A binder for this protein-tyrosine-phosphatase from Marinobacter lipolyticus has to cover a chemically mixed surface. Prolines, leucines and aromatic rings lie among charged and hydroxyl-bearing side chains, so nonpolar surface must be buried without leaving polar groups short of partners. The starting design is a 66-residue minibinder that meets this site with two helices and adjoining loops. All complexes described here are computed models, and every binding outcome is a prediction drawn from them, not a measurement.

Target sequence: MPENFQRLVFICSGNICRSPLAEVYARSLGKQAASCGLNCGDGFPADPRAIQFARAHGLTLDRHRTVNVRNFEFRDTDFIVVMEPSHISSFRGKVDRNFPVLLAGSYCRTPIPYIHDPFNCCDEFFTRCEGKVMEAVRGICG

Starting design: MTEAEKEELRVAILTKVYEKFLKLINEIGAGEESAEELFDKADKLEKKRYKEIVKLNKEAGNVWDL

Backbone model:
């Protein structure tokens, strides 16, 4: 588990739904945190539903802007947190540095292999997926 | 077993479970299902995955306390 001086870097595909929420929640729990995306452009806002979900939980994503992993400034002490196993191989193929990598779902109360990408899902399932992100971050930060 | 070794096994177990159920995982939320149908499908898959995780956890020497 990362120490308080280490940074958690949450990574998902788009950097608009899962990883931004994880970042702001981890920060609210007293951790250094950041987020970036495997398959996104730079400078886009978080998904509106993610912004609304965060706000309902006393968090703000209003100022979030996407960053692709290739443009993200990693630090030697970073711990990488990904949402699904396919993200591990994608990250390793794109970032030629050896960071510890955690699966977020491993830290849910009941371990799960992945946190589903909610982007194309109905509002109810979107909320369920964001809830799993919160649960995982709580287990990581604990 | 060290915490680093446990973490490596946790990732391996979850990756194996992910791969085993990948087709069903990809069907979640992809269709025109009602919210009720979607949650039922997701819950049933979650039960199947959990049973497999418990089995593999025991075989690996209990890297989670389940």
């Amino acid at each position: 588990m990362p120490e308080n001086f280490q940074r958690l870097v949450f990574i998902c595909s788009g950097n608009i739904c899962r990883s931004p929420l994880a970042e702001v929640y981890a920060r609210s729990l007293g951790k250094q945190a950041a987020s970036c995306g495997l398959n996104c452009g730079d400078g886009f806002p978080a998904d509106p539903r993610a912004i609304q979900f965060a706000r309902a939980h006393g968090l703000t994503l209003d100022r979030h802007r996407t960053v692709n992993v290739r443009n993200f400034e990693f630090r030697d002490t970073d711990f990488i947190v990904v949402m699904e196993p396919s993200h591990i191989s994608s990250f390793r193929g794109k970032v030629d540095r050896n960071f510890p990598v955690l699966l977020a779902g491993s830290y849910c109360r009941t371990p799960i292999p992945y946190i589903h990408d909610p982007f194309n899902c109905c509002d109810e399932f979107f909320t369920r997926c964001e809830g799993k992100v919160m649960e995982a971050v709580r287990g990581i930060c604990g | 077993m060290t915490e680093a070794e446990k973490e490596e096994l946790r990732v391996a177990i979850l990756t194996k479970v992910y791969e085993k159920f990948l087709k069903l995982i990809n069907e979640i939320g992809a269709g025109e299902e009602s919210a009720e149908e979607l949650f039922d499908k997701a819950d049933k898959l979650e039960k199947k995955r959990y049973k497999e995780i418990v089995k593999l956890n025991k075989e690996a020497g209990n890297v989670w306390d389940l």

## Variant 1: E7D

With E7D, in the binder's first helix, the design ranks higher than the start. The original glutamate packs against target L102 and hydrogen-bonds to target Y107. Aspartate, one methylene shorter, keeps both interactions and adds a hydrogen bond to the backbone of target M1. Nearby, binder R10 gains a hydrogen bond to Y107 and binder V11 reaches L102. Farther away, binder Y18 stops packing on target E84, and binder W64 loses some contact with target S106.

The shorter acid may let this end of the helix settle differently, but the mix of gains and losses does not establish a cause. D7 is carried forward.

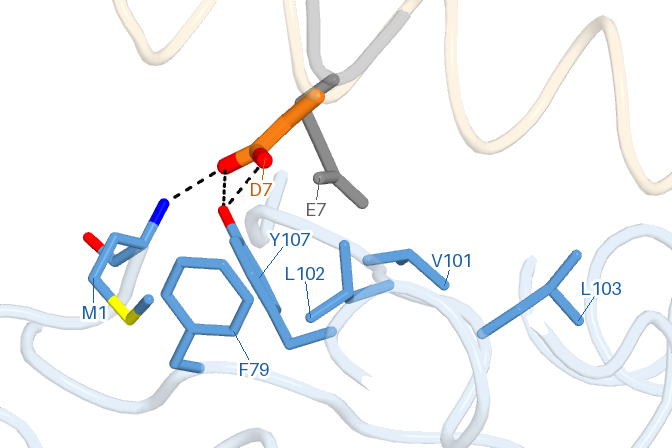
E7D near target M1, L102 and Y107, with the old side chain in gray, the new one in orange and target residues in blue. The close-ups each come from a single predicted structure, whose polar contacts are dashed; the text follows the consensus of the predictions, so the two can differ.

## Variant 2: R49F

R49F, in the second helix, is predicted to bind better than the best design so far. Arginine and phenylalanine both pack on target P113 and Y114, and after the swap binder V17 also packs on P113. Proline and tyrosine offer ring faces that suit an aromatic neighbor, whereas arginine brings a flexible chain and a charge that is costly to shield from water. A better chemical match with the same partners is therefore a plausible explanation. F49 is kept, and the best design so far becomes E7D+R49F.

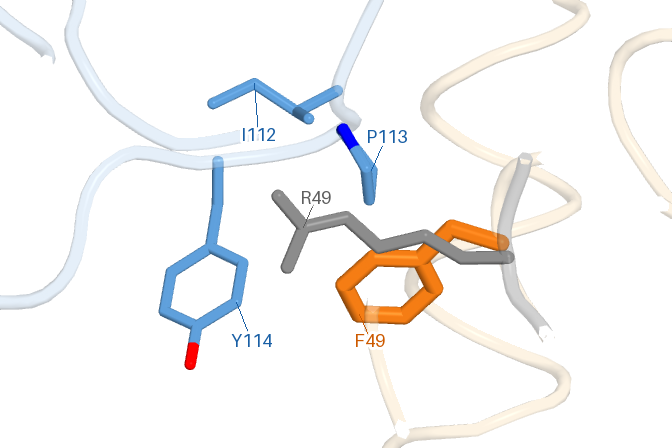
R49F beside target I112, P113 and Y114.

## Variant 3: A35G

A35G leaves the ranking essentially unchanged. The alanine, in the binder's second helix, packs on target E124, while glycine only grazes target C122. Binder R10 trades its hydrogen bond to target Y107 for packing on S106, and binder V11 loses target L102. The alanine's methyl group appears to contribute little, and the swap is not adopted.

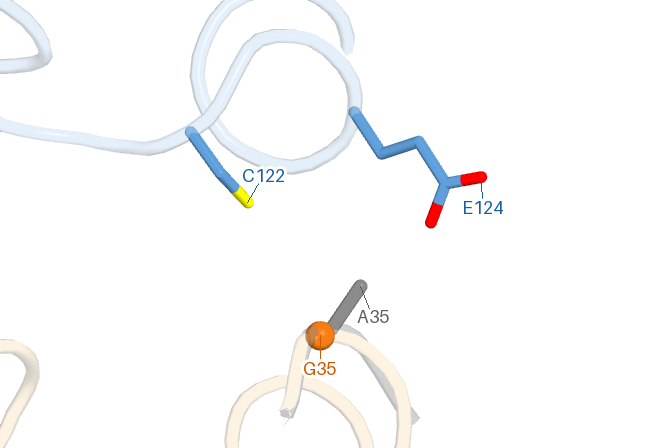
A35G with target C122 and E124.

## Variant 4: Y50V

The modelled interface neither improves nor deteriorates with Y50V. Tyrosine at this second-helix position rests on target T110, which the much smaller valine scarcely reaches. Because so large a side chain can be trimmed without a clear penalty, its contact is probably peripheral. Y50 stays.

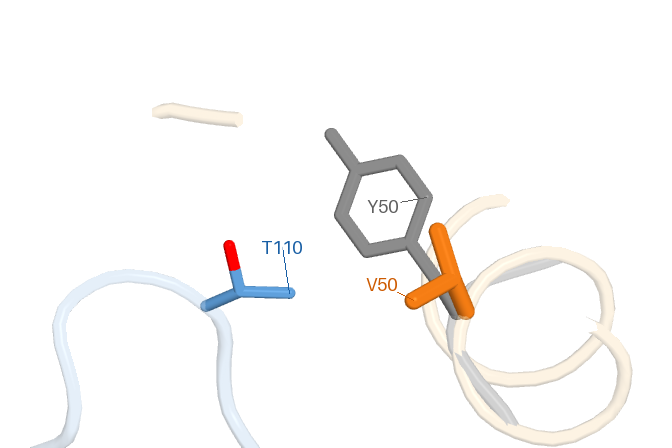
Y50V next to target T110.

## Variant 5: D7E

D7E restores the original glutamate and ranks about level with the best design so far. E7 still packs on target L102 and hydrogen-bonds to Y107, but it lacks the bond to the M1 backbone. The contacts of binder R10 with Y107 and binder V11 with L102 disappear, while binder W64 regains a hydrogen bond to target S106.

Much of the first variant's contact pattern is thus reversed without a matching predicted loss. With F49 present, the choice between the two acids seems to matter little, and the contacts do not reveal why. D7 is retained.

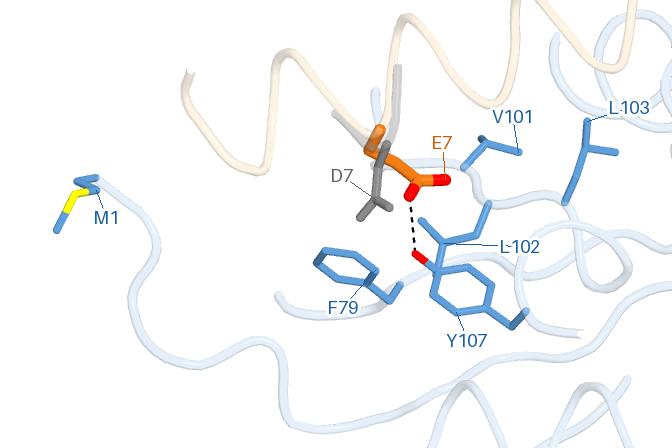
D7E among target M1, L102, L103 and Y107.

## Variant 6: L66I

L66I, at the binder's C-terminus, is predicted to bind about as well as the best design so far. Leucine and isoleucine both pack on target P111. The two are equal in size and differ in where they branch, a distinction to which this contact appears insensitive. The design keeps L66.

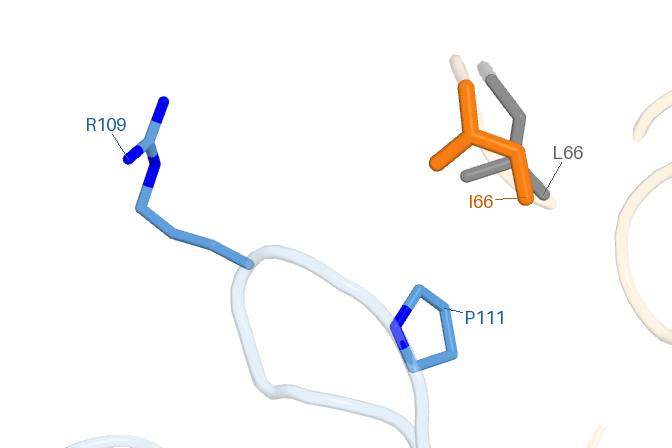
L66I near target R109 and P111.

## Variant 7: E3T

No appreciable change in rank follows from E3T. The glutamate, near the start of the binder's first helix, only brushes target M1 and Y107. Threonine packs on M1, and elsewhere binder Y18 forms a hydrogen bond to target E84. These additions bring no clear predicted benefit, perhaps because a chain terminus such as M1 tends to be a mobile partner. E3 remains.

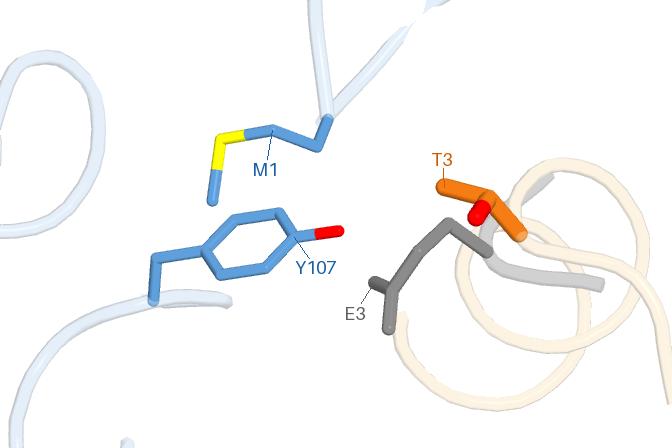
E3T with target M1 and Y107.

## Variant 8: W64E

W64E ranks far lower than the best design so far. From the binder's C-terminal loop, the tryptophan packs on target S106 and P111 and hydrogen-bonds to the S106 backbone. With glutamate in its place, the binder can no longer be placed reliably on the target, so no new contacts can be assigned.

An indole combines a broad nonpolar face with a hydrogen-bond donor. Glutamate's side chain offers neither, and it would bring a negative charge close to a proline ring and a backbone carbonyl. W64 therefore probably anchors this end of the binder, although one swap cannot separate the loss of the ring from the arrival of the charge. The tryptophan is kept.

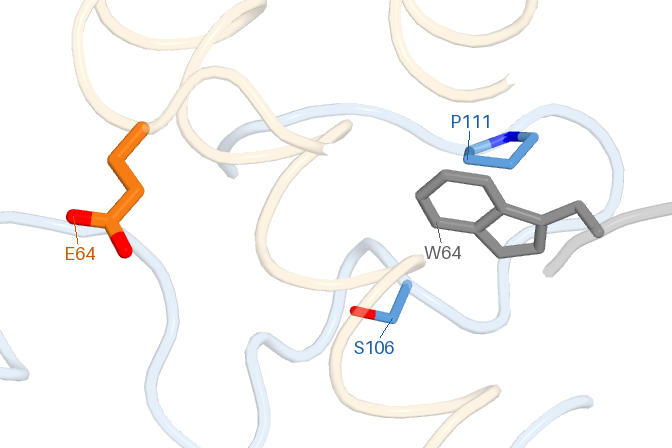
W64E laid onto the earlier design's pose, with target S106 and P111.

## Variant 9: E46K

Reversing a charge in the second helix with E46K has little effect on the ranking. The glutamate forms salt bridges with target R128 and K132, whereas lysine loses them and puts its own positive charge near K132. Binder R10 also shifts from target Y107 to S106, and binder A35 loses target E124.

Simple electrostatics would suggest a penalty, and the contacts do not explain its absence. Water may screen these charges, and binder D43 still pairs with R128. The design continues with E46.

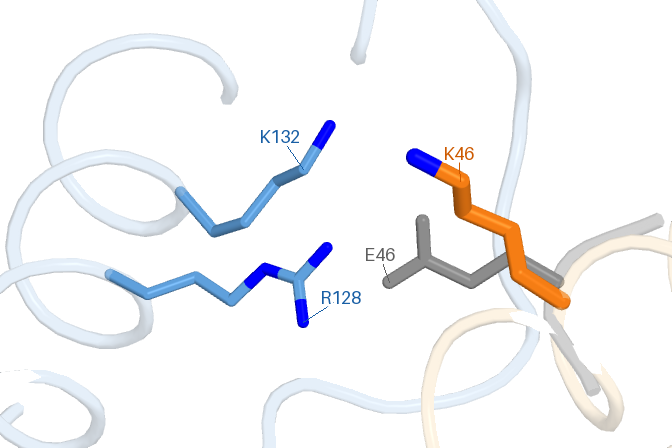
E46K opposite target R128 and K132.

## Variant 10: I53V

I53V is predicted neither to stabilize nor to destabilize the complex appreciably. Valine, one carbon smaller, maintains the second helix's packing on target P111, and binder L14 now reaches that proline too. Either branched nonpolar side chain seems adequate here, and I53 is left in place.

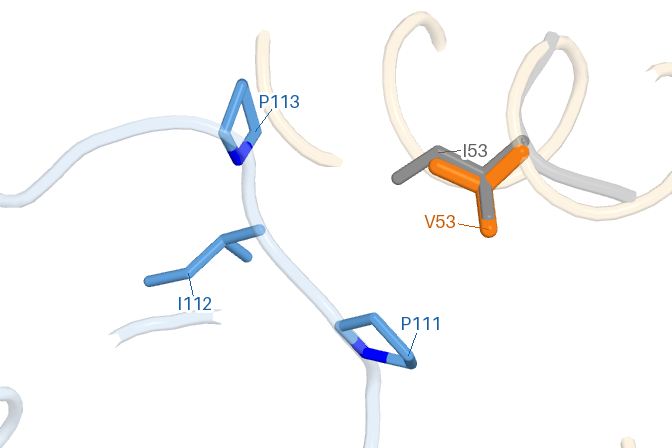
I53V alongside target P111, I112 and P113.

## Variant 11: D7G

Removing the side chain with D7G gives a design of about the same rank. Aspartate hydrogen-bonds to target Y107 and the M1 backbone and packs on L102 and Y107, while glycine makes no persistent contact. The interactions of binder R10 with Y107 and binder V11 with L102 are lost as well.

Aspartate, glutamate and glycine thus perform alike in this background. Despite the earlier gain from E7D, the network around position 7 appears dispensable once F49 is present. D7 stays because glycine offers no clear advantage.

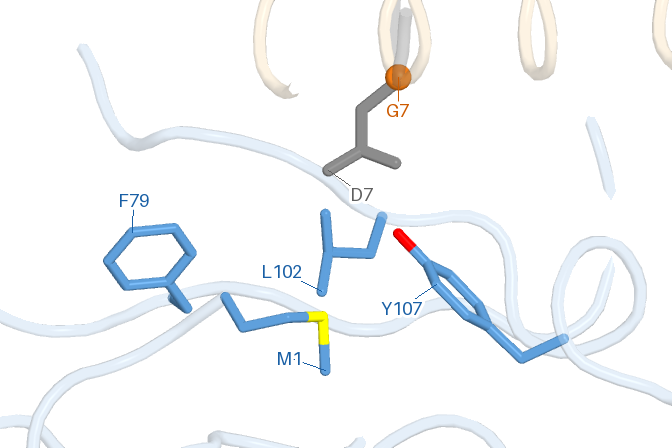
D7G near target M1, F79, L102 and Y107.

## Variant 12: T15V

The modelled interface holds steady with T15V, which replaces a hydroxyl in the first helix with a methyl group. Both residues pack on target P85. Binder Y18 gains contact with target P113, and binder R10 loses its hydrogen bond to Y107. The similar shapes of threonine and valine may count for more here than their difference in polarity. T15 is retained.

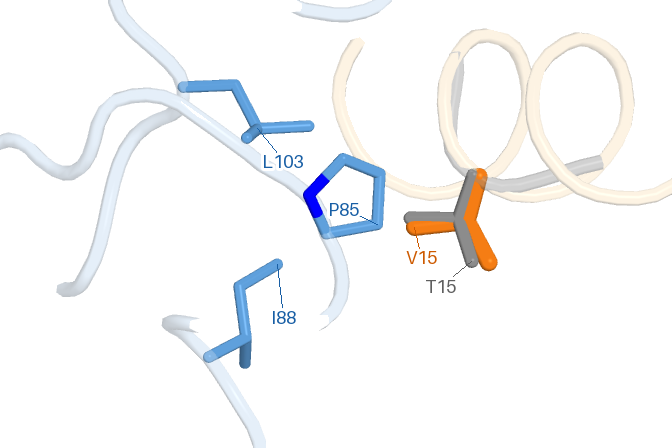
T15V with target P85, I88 and L103.

## Variant 13: N26D

N26D ranks on a par with the best design so far. Neither asparagine nor aspartate at this first-helix position makes lasting contact with the target, and the only change is that binder R10 packs on target Y107. A charge added away from the interface would be expected to matter little. The swap is not carried forward.

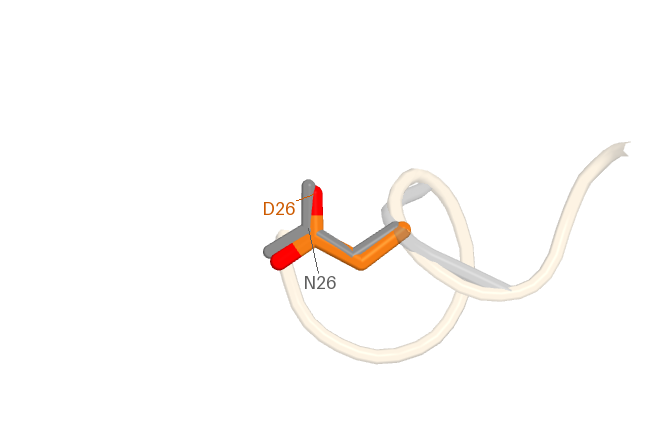
N26D, with no target residue close enough to be drawn.

## Variant 14: V11L

Predicted binding is much the same with V11L. In the first helix, valine packs on target L102 and L103, while the longer leucine keeps L103 and exchanges L102 for I88. One aliphatic partner replaces another, which suggests that this hydrophobic patch accommodates either size. V11 remains.

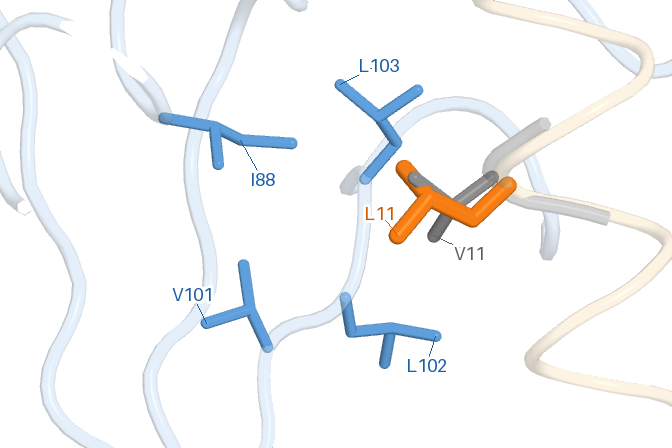
V11L among target I88, V101, L102 and L103.

## Variant 15: F39Y

F39Y makes no clear difference to the ranking. Both rings pack from the second helix onto target E124, F125 and R128. The tyrosine hydroxyl forms no hydrogen bond to the target despite its charged neighbors, so the shared ring probably supplies what this position contributes. F39 is kept.

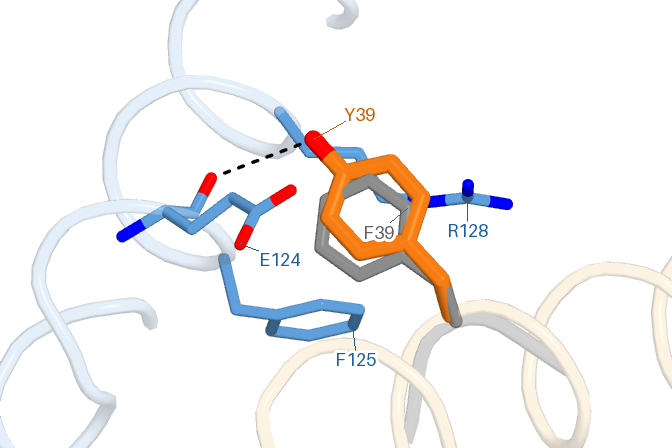
F39Y against target E124, F125 and R128.

## Variant 16: E3Q

With E3Q, the design again ranks about level with the best design so far. The neutral glutamine packs on target M1, which glutamate only skims, while binder R10 and V11 lose their contacts with target Y107 and L102, respectively. As with threonine, closer contact with M1 yields no clear predicted gain, and E3 stays.

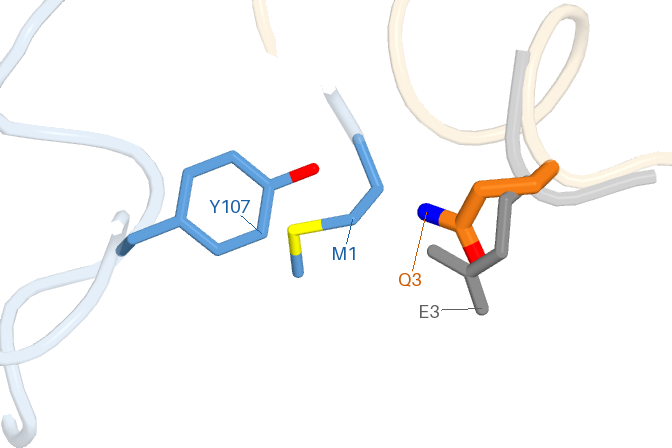
E3Q beside target M1 and Y107.

## Final design and site preferences

The best design overall is E7D+R49F. It ranks far higher than the starting design, and its interface is predicted with confidence.

Final sequence: MTEAEKDELRVAILTKVYEKFLKLINEIGAGEESAEELFDKADKLEKKFYKEIVKLNKEAGNVWDL

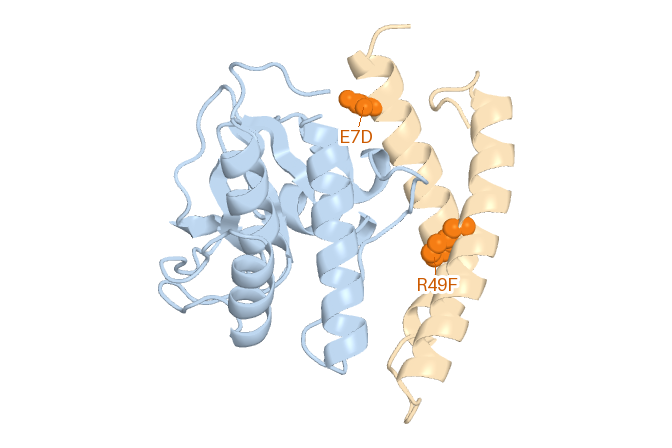
The whole final complex, with the target in pale blue, the binder in pale orange and the side chains that differ from the start as orange spheres.

The predictions favor aromatic side chains against the target's proline-rich loop, which runs from T110 to Y114. Binder W64 covers target P111 and hydrogen-bonds to the backbone of nearby S106, and at binder position 49 phenylalanine is preferred to arginine against target P113 and Y114.

Largely nonpolar packing surrounds these positions. Binder L14 lies against target L103, S106, I112 and P113, binder Y18 and I25 meet Y114, and binder I28, L38 and A42 gather around F125. These residues were not varied, so their importance is inferred from contacts alone. Similar side chains are interchangeable elsewhere: valine or leucine at binder position 11, threonine or valine at 15, phenylalanine or tyrosine at 39, isoleucine or valine at 53, and leucine or isoleucine at 66.

The polar contacts tested outside position 64 appear less demanding. Aspartate at binder position 7 ranks above glutamate in the starting design but shows no clear edge alongside F49, and the salt bridges of E46 can be lost with little predicted cost. Binder positions 3, 26, 35 and 50 also tolerate the swaps tried. Above all, the predictions favor keeping the rings at 49 and 64, and avoiding the charged replacements seen there, especially an acid in place of the tryptophan.